The target here is a putative RNA-directed DNA polymerase from the 50 kb inversion clade, in a sequence that may be only one domain of the protein. The site poses a problem of charge. Arginines and lysines crowd a helix and the loops beside it, so a binder has to answer several positive charges at once. Between them lie small greasy patches and polar side chains, which call for close packing and hydrogen bonds instead. The binder is an antibody Fv, a heavy-chain and a light-chain variable domain. Structures and binding outcomes alike are computed, not measured, and whether any of these designs really binds is unknown. Residues are numbered sequentially along each chain, not by an antibody scheme.

Target sequence: MSKFDIEKFDGKISFSIWRVQMRVVLIQSRLKKVLDGKSKKPTSMTDDQWDELDEKTLSSIQLCLSNEVLLEVANKETVAALWLKLETLYMT

Starting design, heavy-chain then light-chain: VH: QVQLQQSGAELMKPGASVKISCKSTGYSFLNYNTEWIKQRPGHGLEWIGEIQLLFGIINYNEKFKGKATFTADTSSNTAYMQLSSLTFEDSAVYYCARSEILNDVLTILYWGQGTSVTVSS VL: DIVMTQSPSSLSASLGGRVTITCKASQDVDDELGWYQHRPGKGPRLLIHYTSTLLPGIPSRFSGGGSGRDYSFNISNLEPEDIATYYCLQGYDGYTFGGGTKLEIK

The predicted pose of the binder on its target:
């Protein structure tokens, strides 16, 4: 879960294609709920468990970004916030 | 047409291990999860876990951690489940199934024919 | 784990009739619920995904609905080929099957 074999998004390749590929890997890893945010936390999961999952997923997504793109989103502390920022910056 | 072909029935003794195969034939696009499901006589279906063939992403049902181990061979489009330390409660029909993303939701679309495992002394 | 409670465990109905099967989840599953048909001698088959969306080629006499924790599945105008066991499946947090409903036609 700490990394995915996917081309890094560098702001030059198609964001829409990269986004689809990244979403596929996250959905297949059962991490779609993390993209949607904390309102999707299962009731059986504690807040600490959610935060650990979110932090690990966040790190994994960041490893799929070039340094230039990462600087634009480095201050985001959740997957949902980072994902929204990427969409805001790169989805036309 | 996607088809899932499972290995044949197994008669096993308590304490042994067994390995079940699941070969996907037809369209060879590897962007899917292979699901494993247990059906004991007189019980419902129970999800064991899944493996994504291309990236090796594995998710276990916590109940089956230590019991089931998933592997895959991408060159032959074959997934495997090994069951260890067999007991009488492991006697069941085991299905593999293929799940794909449909409308942003992971969905089981295709099923194998099932593999019967019987554990007896 | 999310528990799925499916009702009834068995039922019998007449040709041309209508049946309803329900599943109740132990928590909200955000409509991530499918319905499967398991005929004797065949592997299970997906009929409905995401609560109410029929797969291509599935007759419109099959339908699904519900939300939150409460979901239903209906077959109208029953035909002999509908003799099977039916299962719901939640996909929100792992997979959990309902206990199944064995349908017979009298």
């Amino acid at each position: 879960m700490s990394k995915f074999d996917i081309e890094k998004f560098d702001g030059k390749i198609s964001f829409s294609i990269w986004r689809v590929q990244m979403r596929v890997v996250l959905i297949q890893s059962r991490l779609k709920k993390v993209l949607d945010g904390k309102s999707k936390k299962p009731t059986s999961m504690t807040d600490d468990q959610w935060d650990e999952l979110d932090e690990k997923t966040l790190s994994s997504i960041q490893l799929c970004l070039s340094n230039e793109v990462l600087l634009e989103v480095a201050n985001k502390e959740t997957v949902a916030a980072l994902w929204l920022k990427l969409e805001t910056l790169y989805m036309t | 047409q996607v088809q899932l072909q499972q290995s044949g029935a197994e008669l096993m003794k308590p304490g042994a291990s067994v390995k079940i195969s699941c070969k996907s034939t037809g369209y060879s696009f590897l962007n899917y999860n292979t699901e494993w499901i247990k059906q004991r006589p007189g019980h419902g279906l129970e999800w064991i876990g899944e493996i994504q063939l291309l990236f090796g992403i594995i998710n276990y049902n916590e109940k089956f951690k230590g019991k089931a181990t998933f592997t895959a061979d991408t060159s032959s489009n074959t997934a495997y489940m090994q069951l260890s330390s067999l007991t009488f409660e492991d006697s069941a029909v085991y299905y593999c199934a293929r799940s794909e993303i449909l409308n942003d939701v992971l969905t089981i679309l295709y099923w194998g024919q099932g593999t019967s495992v019987t554990v007896s002394s | 784990d999310i528990v799925m409670t499916q009702s009834p465990s068995s039922l019998s109905a007449s040709l041309g009739g209508r049946v309803t099967i329900t599943c109740k989840a132990s928590q909200d599953v955000d409509d991530e619920l499918g319905w499967y048909q398991h005929r004797p001698g065949k592997g299970p088959r997906l009929l409905i995904h995401y609560t109410s969306t029929l797969l291509p080629g599935i007759p419109s006499r099959f339908s699904g609905g519900g939300s939150g924790r409460d979901y239903s599945f209906n077959i109208s105008n029953l035909e002999p080929e509908d003799i099977a066991t039916y299962y719901c499946l939640q996909g929100y947090d792992g997979y959990t099957f309902g206990g199944g409903t064995k349908l017979e036609i009298k």

In the starting model, heavy-chain E50 forms a salt bridge with target R30, heavy-chain D104 with target R23, and light-chain D30 with target K40. Heavy-chain I101 packs on target V24 and I27, and heavy-chain F55 on target V25. Heavy-chain N33, Q52 and N59 hydrogen-bond around target Q28. On the light-chain side, Q27 bonds to target T43, Y92 to the backbone of target K40, and Y95 packs on target R30.

The first candidate carries heavy-chain E50A and light-chain G91A. E50 holds the salt bridge to target R30, and G91 gives the same arginine a hydrogen bond from its backbone. The predicted affinity of the E50A/G91A variant, set against the best design so far, comes out even, so that design stays. A50 has only slight contact with R30 and A91 has none that lasts. Heavy-chain E35 now forms a salt bridge with R30, heavy-chain L106 packs on it, and light-chain D93 pairs with target K33. A likely reason for the draw is that E35 supplies the negative charge that E50 gave up.

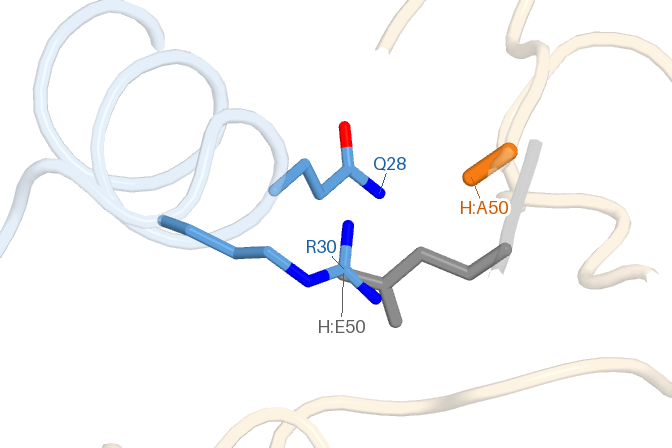
Heavy-chain E50A with target Q28 and R30; the old side chain is gray, the new one orange and the target's residues blue. The close-ups each come from a single predicted structure, whose polar contacts are dashed; the description keeps to bonds found in a majority of the models.

The next candidate combines light-chain Q27S and Y95G. Q27 hydrogen-bonds to both the side chain and the backbone of target T43, while Y95 packs on target R30. The Q27S/Y95G variant is set against the best design so far, and its predicted binding to the target is found to be far inferior; neither mutation is kept. The model does not settle on a reliable placement for this variant, so its new contacts can't be read. Both mutations shorten a side chain that was touching the target, which may be the cause, but nothing here separates them.

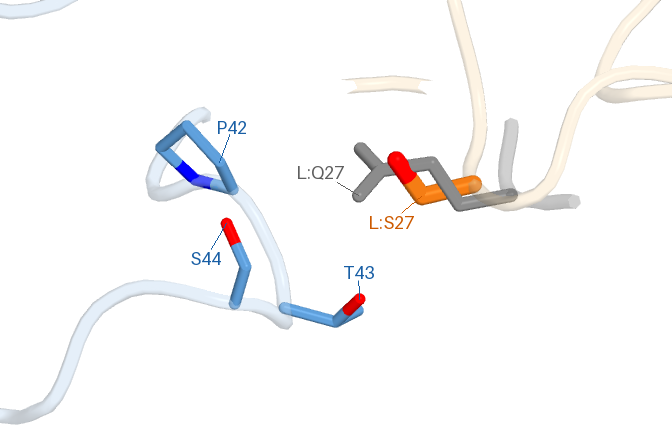
Light-chain Q27S, laid onto the earlier design's pose, with target P42, T43 and S44.

Three mutations come together next: heavy-chain I57T and L109A, with light-chain G91S. I57 packs on target S29, L109 has no steady contact, and G91 offers its backbone hydrogen bond to target R30. For the binder in complex with the target, the I57T/L109A/G91S variant is predicted to be an affinity-neutral change, and the best design so far is unchanged. T57 and A109 make no steady contact, and S91 only grazes R30. Heavy-chain Q52 gives up its hydrogen bond and packing at target Q28 and packs on S29, where F55 joins it, while heavy-chain L54 packs on target V25. These new contacts probably offset the lost ones.

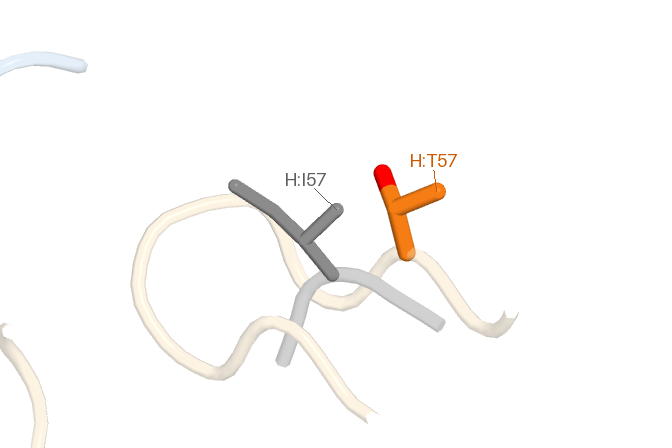
Heavy-chain I57T, with the old binder laid onto the new pose; no target residue is close enough to be drawn.

Heavy-chain L53P and light-chain G94L make up the following candidate. L53 has no steady contact with the target, and G94 barely reaches target R30. For the binder carrying L53P/G94L, the association with the target is predicted to be favored over the best design so far, and both mutations are carried forward. L94 now packs on R30, whereas P53 still touches nothing. Heavy-chain L106 also packs on target Q28 and R30, and heavy-chain D104 on target I27, though Q52 loses its packing on Q28. The larger side chain at 94 plausibly helps by covering R30, but a contribution from L53P can't be excluded.

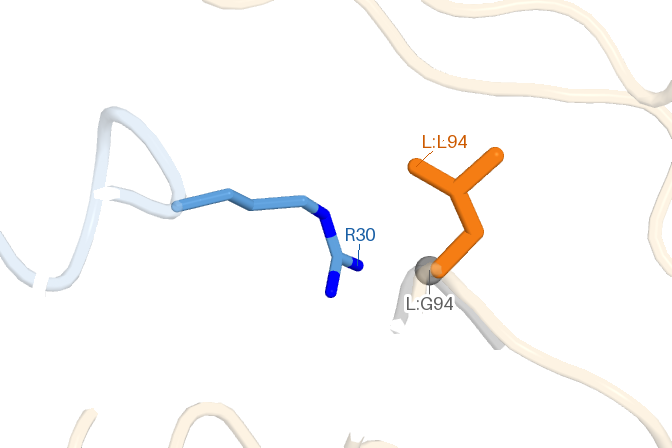
Light-chain G94L with target R30.

Heavy-chain Y32F is then paired with light-chain L94I. Y32 sits at the edge of target Q28, and L94 packs on target R30. The predicted affinity of the Y32F/L94I variant, set against the best design so far, comes out behind, and the design stays as it was. F32 sits much as Y32 did, but I94 has only marginal contact with R30. Heavy-chain N33, Q52 and I57 gain packing on Q28, while E50 loses packing on R30, F55 on target F4 and D104 on target I27. The weaker cover over R30 may explain the drop, since isoleucine is as greasy as leucine but branches differently.

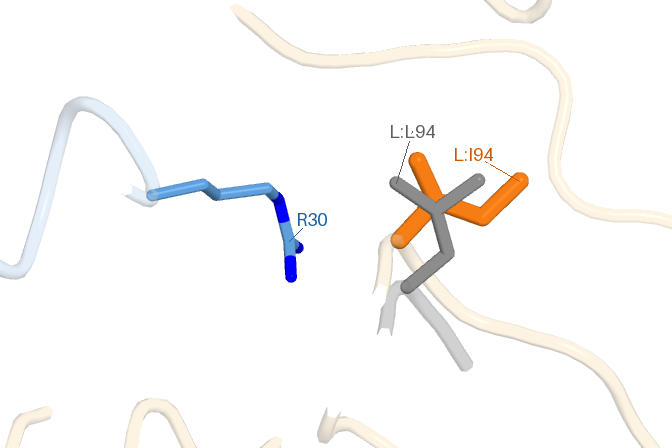
Light-chain L94I with target R30.

Two light-chain tyrosines change in the next candidate, Y92L/Y95R. Y92 packs on target K33 and P42, hydrogen-bonds to K33 through its own backbone, and uses its side chain to bond to the backbone of target K40. Y95 lies at the margin of target R30. The Y92L/Y95R variant is set against the best design so far, and its predicted binding is found to be far inferior; both tyrosines stay. L92 keeps only a slight contact with K33, and R95 places a positive charge near R30. G91 gains a backbone hydrogen bond to R30, while heavy-chain L106 loses its packing there. Like charges repel and an aromatic surface is gone, so either mutation could contribute.

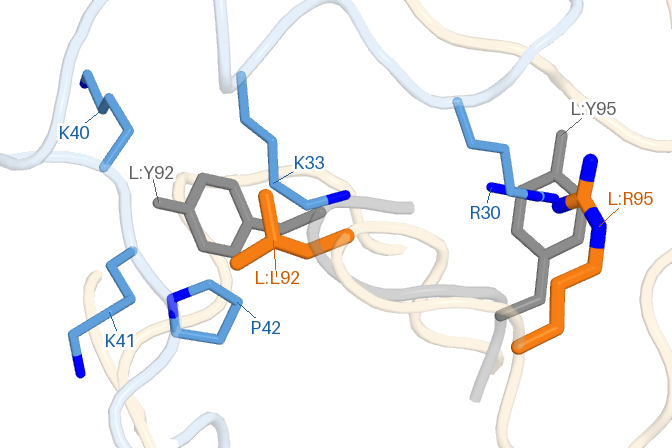
Light-chain Y92L and Y95R with target R30, K33, K40, K41 and P42.

Heavy-chain F55Y comes with light-chain Y92W. F55 packs on target F4 and V25, and Y92 has the contacts with K33, P42 and K40 just described. For the binder in complex with the target, the F55Y/Y92W variant is predicted to be an affinity-enhancing change, and both mutations are carried forward. Y55 keeps the packing on F4 and V25. W92 keeps its backbone bond to K33 and packs on K33, K40 and P42, without the side-chain bond to K40. Heavy-chain D104 gains a backbone hydrogen bond to target K32, light-chain E32 a salt bridge with K32, and G91 a backbone bond to R30; E50 loses its packing on R30. Tryptophan's larger aromatic surface probably suits the lysines and proline, though the credit is shared.

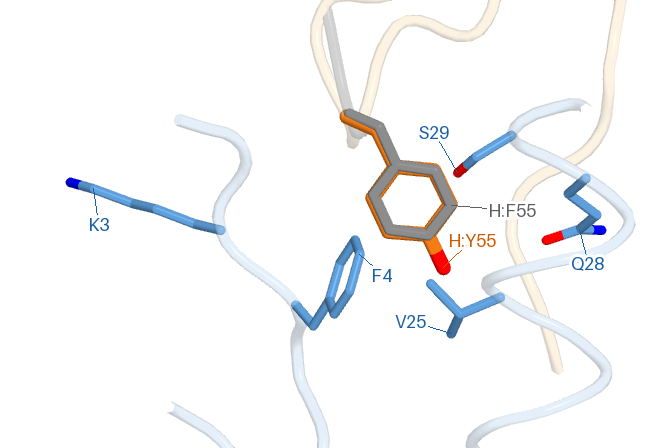
Heavy-chain F55Y with target K3, F4, V25, Q28 and S29.

The following candidate changes three light-chain positions, E32F/D93H/L94D. E32 forms the salt bridge with target K32, D93 packs on target P42, and L94 now only skims target R30. For the binder carrying E32F/D93H/L94D, the association with the target is predicted to be strongly disfavored relative to the best design so far, which remains in place. F32 has no steady contact, H93 still packs on P42, and D94 stays at the edge of R30. Heavy-chain Q52 gains a hydrogen bond to Q28 and Q27 packs on P42, but the backbone bonds from D104 to K32, G91 to R30 and W92 to K33 disappear. Removing the negative charge facing K32 is a likely part of the loss, not isolated from the rest.

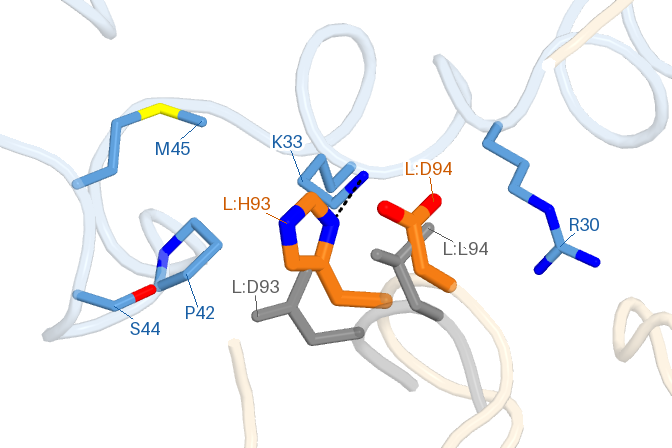
Light-chain D93H and L94D with target R30, K33, P42, S44 and M45.

Heavy-chain E50D is tried with light-chain Q27Y. E50 forms its salt bridge with target R30, and Q27 hydrogen-bonds to the side chain and backbone of target T43 while packing on it. The predicted affinity of the E50D/Q27Y variant, set against the best design so far, comes out behind, and neither mutation is kept. D50 retains the salt bridge, and E35 adds another to R30. Y27 packs on T43 but makes neither hydrogen bond. Y55 gains packing on target D5 and heavy-chain N59 on R30, while D104 and E32 lose their bonds to K32 and G91 its bond to R30. The missing polar contacts at T43 may account for some of the deficit.

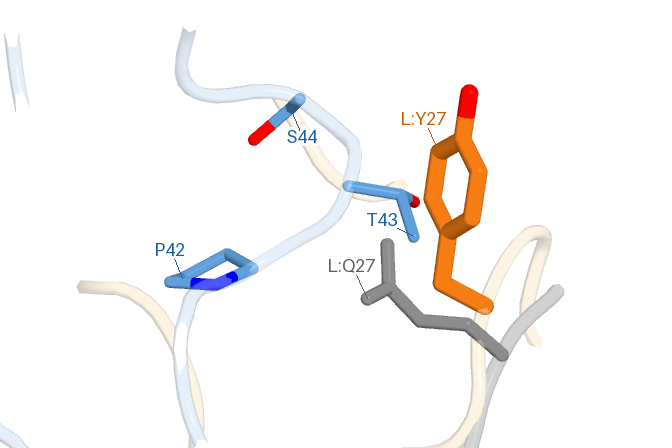
Light-chain Q27Y with target P42, T43 and S44.

The next pair is heavy-chain Y55F and light-chain D93N. Y55 packs on target F4 and V25, and D93 on target P42. The Y55F/D93N variant is set against the best design so far, and its predicted binding is found to be inferior, so Y55 and D93 remain. F55 and N93 keep the same packing, and E50 even gains packing on R30. The contacts therefore don't explain the result. Losing the tyrosine hydroxyl, and its polarity, is one possible cause.

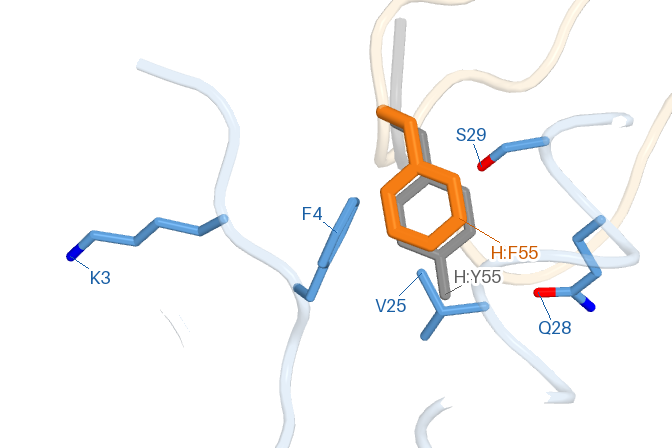
Heavy-chain Y55F with target K3, F4, V25, Q28 and S29.

Two heavy-chain mutations follow, E50Y/I57V. E50 pairs with target R30, and I57 packs on target S29. For the binder in complex with the target, the E50Y/I57V variant is predicted to be a strongly affinity-reducing change, and it is set aside. Y50 hydrogen-bonds to the backbone of Q28 and S29 and packs on R30, while V57 still packs on S29. Q52 gains a bond to Q28 and D104 packs on K32, but D104's backbone bond and E32's salt bridge to K32 are lost, as is L106's packing on R30. Tyrosine brings no charge to balance R30, and no new salt bridge from E35 appears this time, which may be why the loss is large.

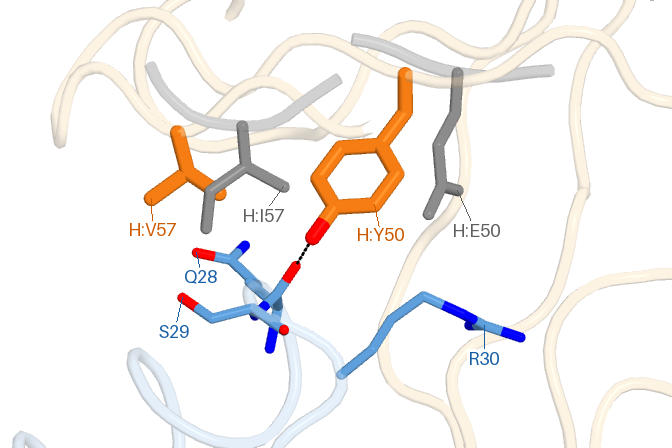
Heavy-chain E50Y and I57V with target Q28, S29 and R30.

Heavy-chain Y32H and I101V form another candidate. Y32 has a faint contact with target Q28, and I101 packs on target V24, I27 and Q28. For the binder carrying Y32H/I101V, the association with the target is predicted to be on par with the best design so far, which is retained. H32 touches Q28 no more than Y32 did, and V101 keeps V24 and I27 but not Q28. Valine is smaller yet still greasy, which probably preserves the important packing.

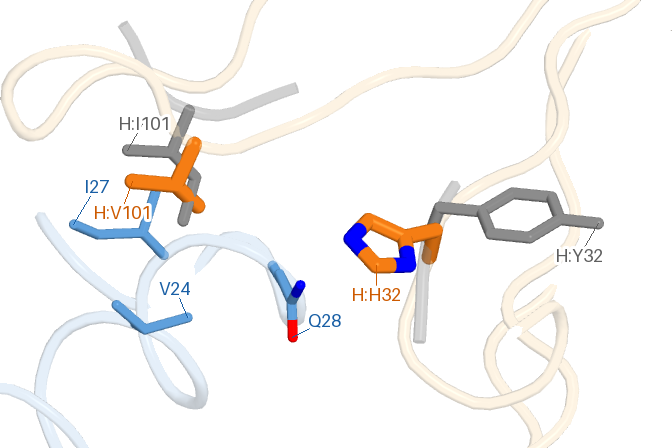
Heavy-chain I101V and Y32H with target V24, I27 and Q28.

I101V returns alongside heavy-chain Q52L and light-chain L55Q. Q52 has little contact with target Q28, I101 packs as before, and light-chain L55 touches nothing steadily. The predicted affinity of the Q52L/I101V/L55Q variant, set against the best design so far, comes out ahead, and all three mutations are carried forward. L52 packs on Q28, V101 keeps V24 and I27, and Q55 remains free of the target. Y55 also gains a hydrogen bond to the backbone of target D5, and D93 a salt bridge with target K33. The added packing from L52 is a plausible contributor, but the three mutations aren't separated.

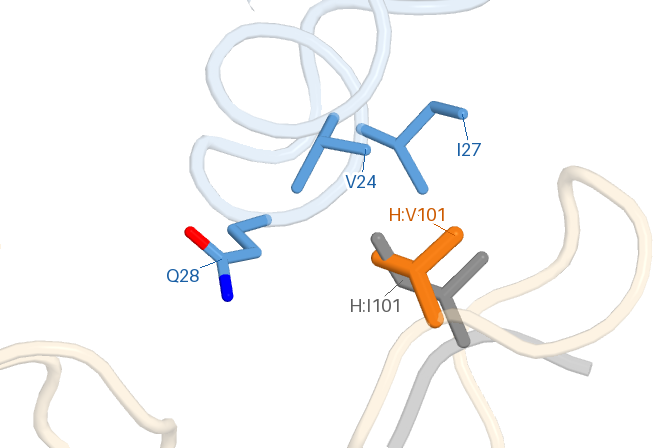
Heavy-chain I101V with target V24, I27 and Q28.

Heavy-chain N31S is now joined to light-chain D93L. N31 hydrogen-bonds to target Q28 through its backbone, and D93 pairs with target K33 and packs on target P42. The N31S/D93L variant is set against the best design so far, and its predicted binding is found to be indistinguishable; the design stays unchanged. S31 makes the same backbone bond. L93 loses the salt bridge but keeps P42, and W92 no longer packs on K40. Retained packing by a greasy side chain may offset the lost charge.

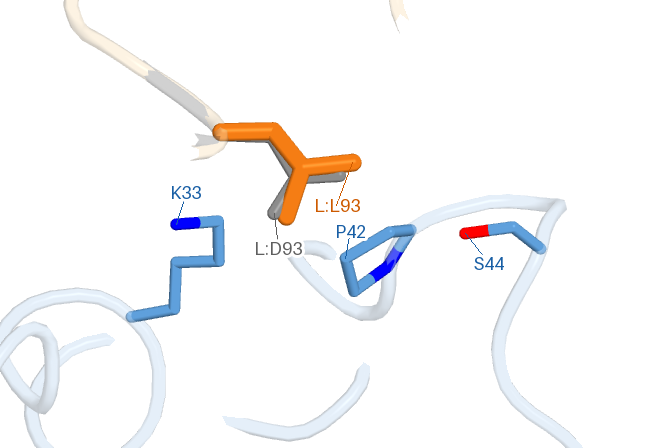
Light-chain D93L with target K33, P42 and S44.

Heavy-chain Y55W is combined with light-chain G91L. Y55 packs on target F4 and V25 and hydrogen-bonds to the backbone of target D5, while G91 gives its backbone bond to target R30. For the binder in complex with the target, the Y55W/G91L variant is predicted to be an affinity-reducing change, and both original residues stay. W55 packs on target K3, F4 and V25 but loses the bond to D5, and L91 has little hold on R30. V101 also loses V24, and Q27 loses its packing on T43 and its bond to that residue's backbone. The extra aromatic bulk apparently doesn't repay the lost polar contacts.

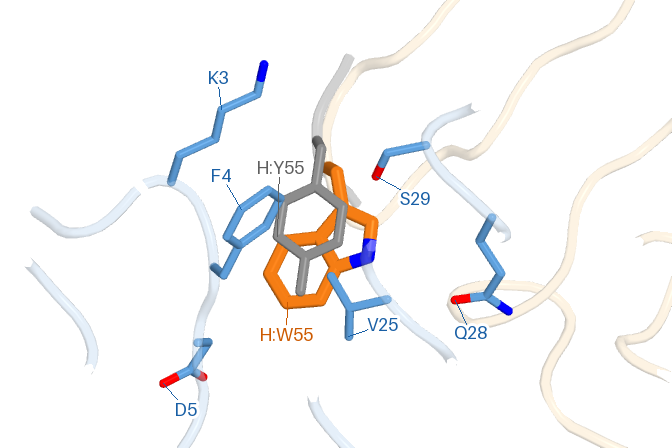
Heavy-chain Y55W with target K3, F4, D5, V25, Q28 and S29.

Another candidate brings together heavy-chain L52T with light-chain Q27G and L94Y. L52 packs on target Q28, Q27 bonds to and packs on target T43, and L94 packs on target R30. For the binder carrying L52T/Q27G/L94Y, the association with the target is predicted to be disfavored relative to the best design so far, and none of the three is adopted. T52 has only a trace of contact with Q28, G27 has none with T43, and Y94 still packs on R30. Y55's bond to D5 and D93's salt bridge with K33 also vanish. Glycine has no side chain with which to replace glutamine's contacts, a likely part of the loss.

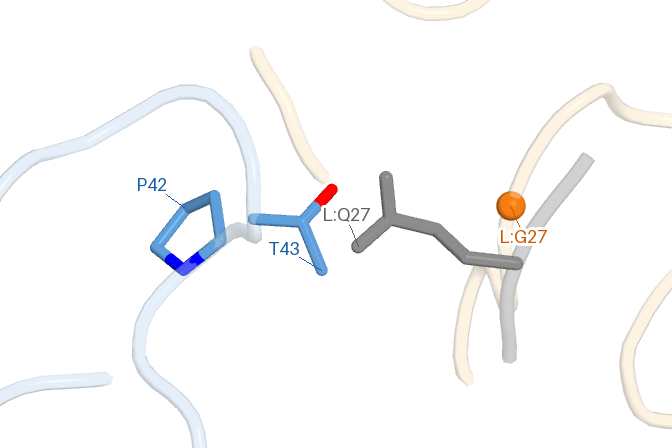
Light-chain Q27G with target P42 and T43.

The overall best is thus the Q52L/I101V/L55Q candidate, which also carries L53P, G94L, F55Y and Y92W from earlier rounds. Its binding is predicted to be far stronger than that of the starting design.

Final design, heavy-chain then light-chain: VH: QVQLQQSGAELMKPGASVKISCKSTGYSFLNYNTEWIKQRPGHGLEWIGEILPLYGIINYNEKFKGKATFTADTSSNTAYMQLSSLTFEDSAVYYCARSEVLNDVLTILYWGQGTSVTVSS VL: DIVMTQSPSSLSASLGGRVTITCKASQDVDDELGWYQHRPGKGPRLLIHYTSTLQPGIPSRFSGGGSGRDYSFNISNLEPEDIATYYCLQGWDLYTFGGGTKLEIK

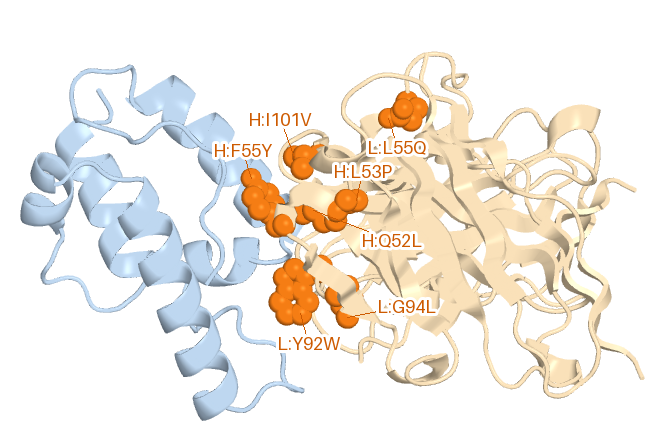
The whole final complex, target pale blue and binder pale orange, with the side chains that differ from the start as orange spheres.

What the predictions favor is a binder that meets this basic surface with negative charge and fills the gaps with well-fitted packing. Heavy-chain E50 faces target R30: alanine is tolerated in the starting design, where E35 can step in, but the tyrosine variant does far worse. Light-chain E32 suits K32, while D104 and D30 pair with R23 and K40 in the final model, though neither was varied. Light-chain D93 is more forgiving, since leucine there comes out even.

Light-chain position 92 favors a broad aromatic, with tryptophan in the best design, and Q27 looks valuable for its polar hold on T43: all three replacements appear in weaker candidates, always with other mutations. Leucine at light-chain 94 and heavy-chain 52 fits R30 and Q28 respectively. Heavy-chain 55 favors tyrosine, which joins packing on F4 and V25 to a polar group, and heavy-chain 101 accepts isoleucine or valine against V24 and I27. Light-chain G91 works through its backbone; alanine and serine are tolerated, while leucine appears only in a weaker candidate.

The things to avoid are added positive charge near R30, loss of the negative charges facing R30 and K32 without a replacement, and trimming Q27 or the aromatic at 92. Most of these mutations were tested in combination, so each lesson is a predicted preference, not a proven single-residue effect.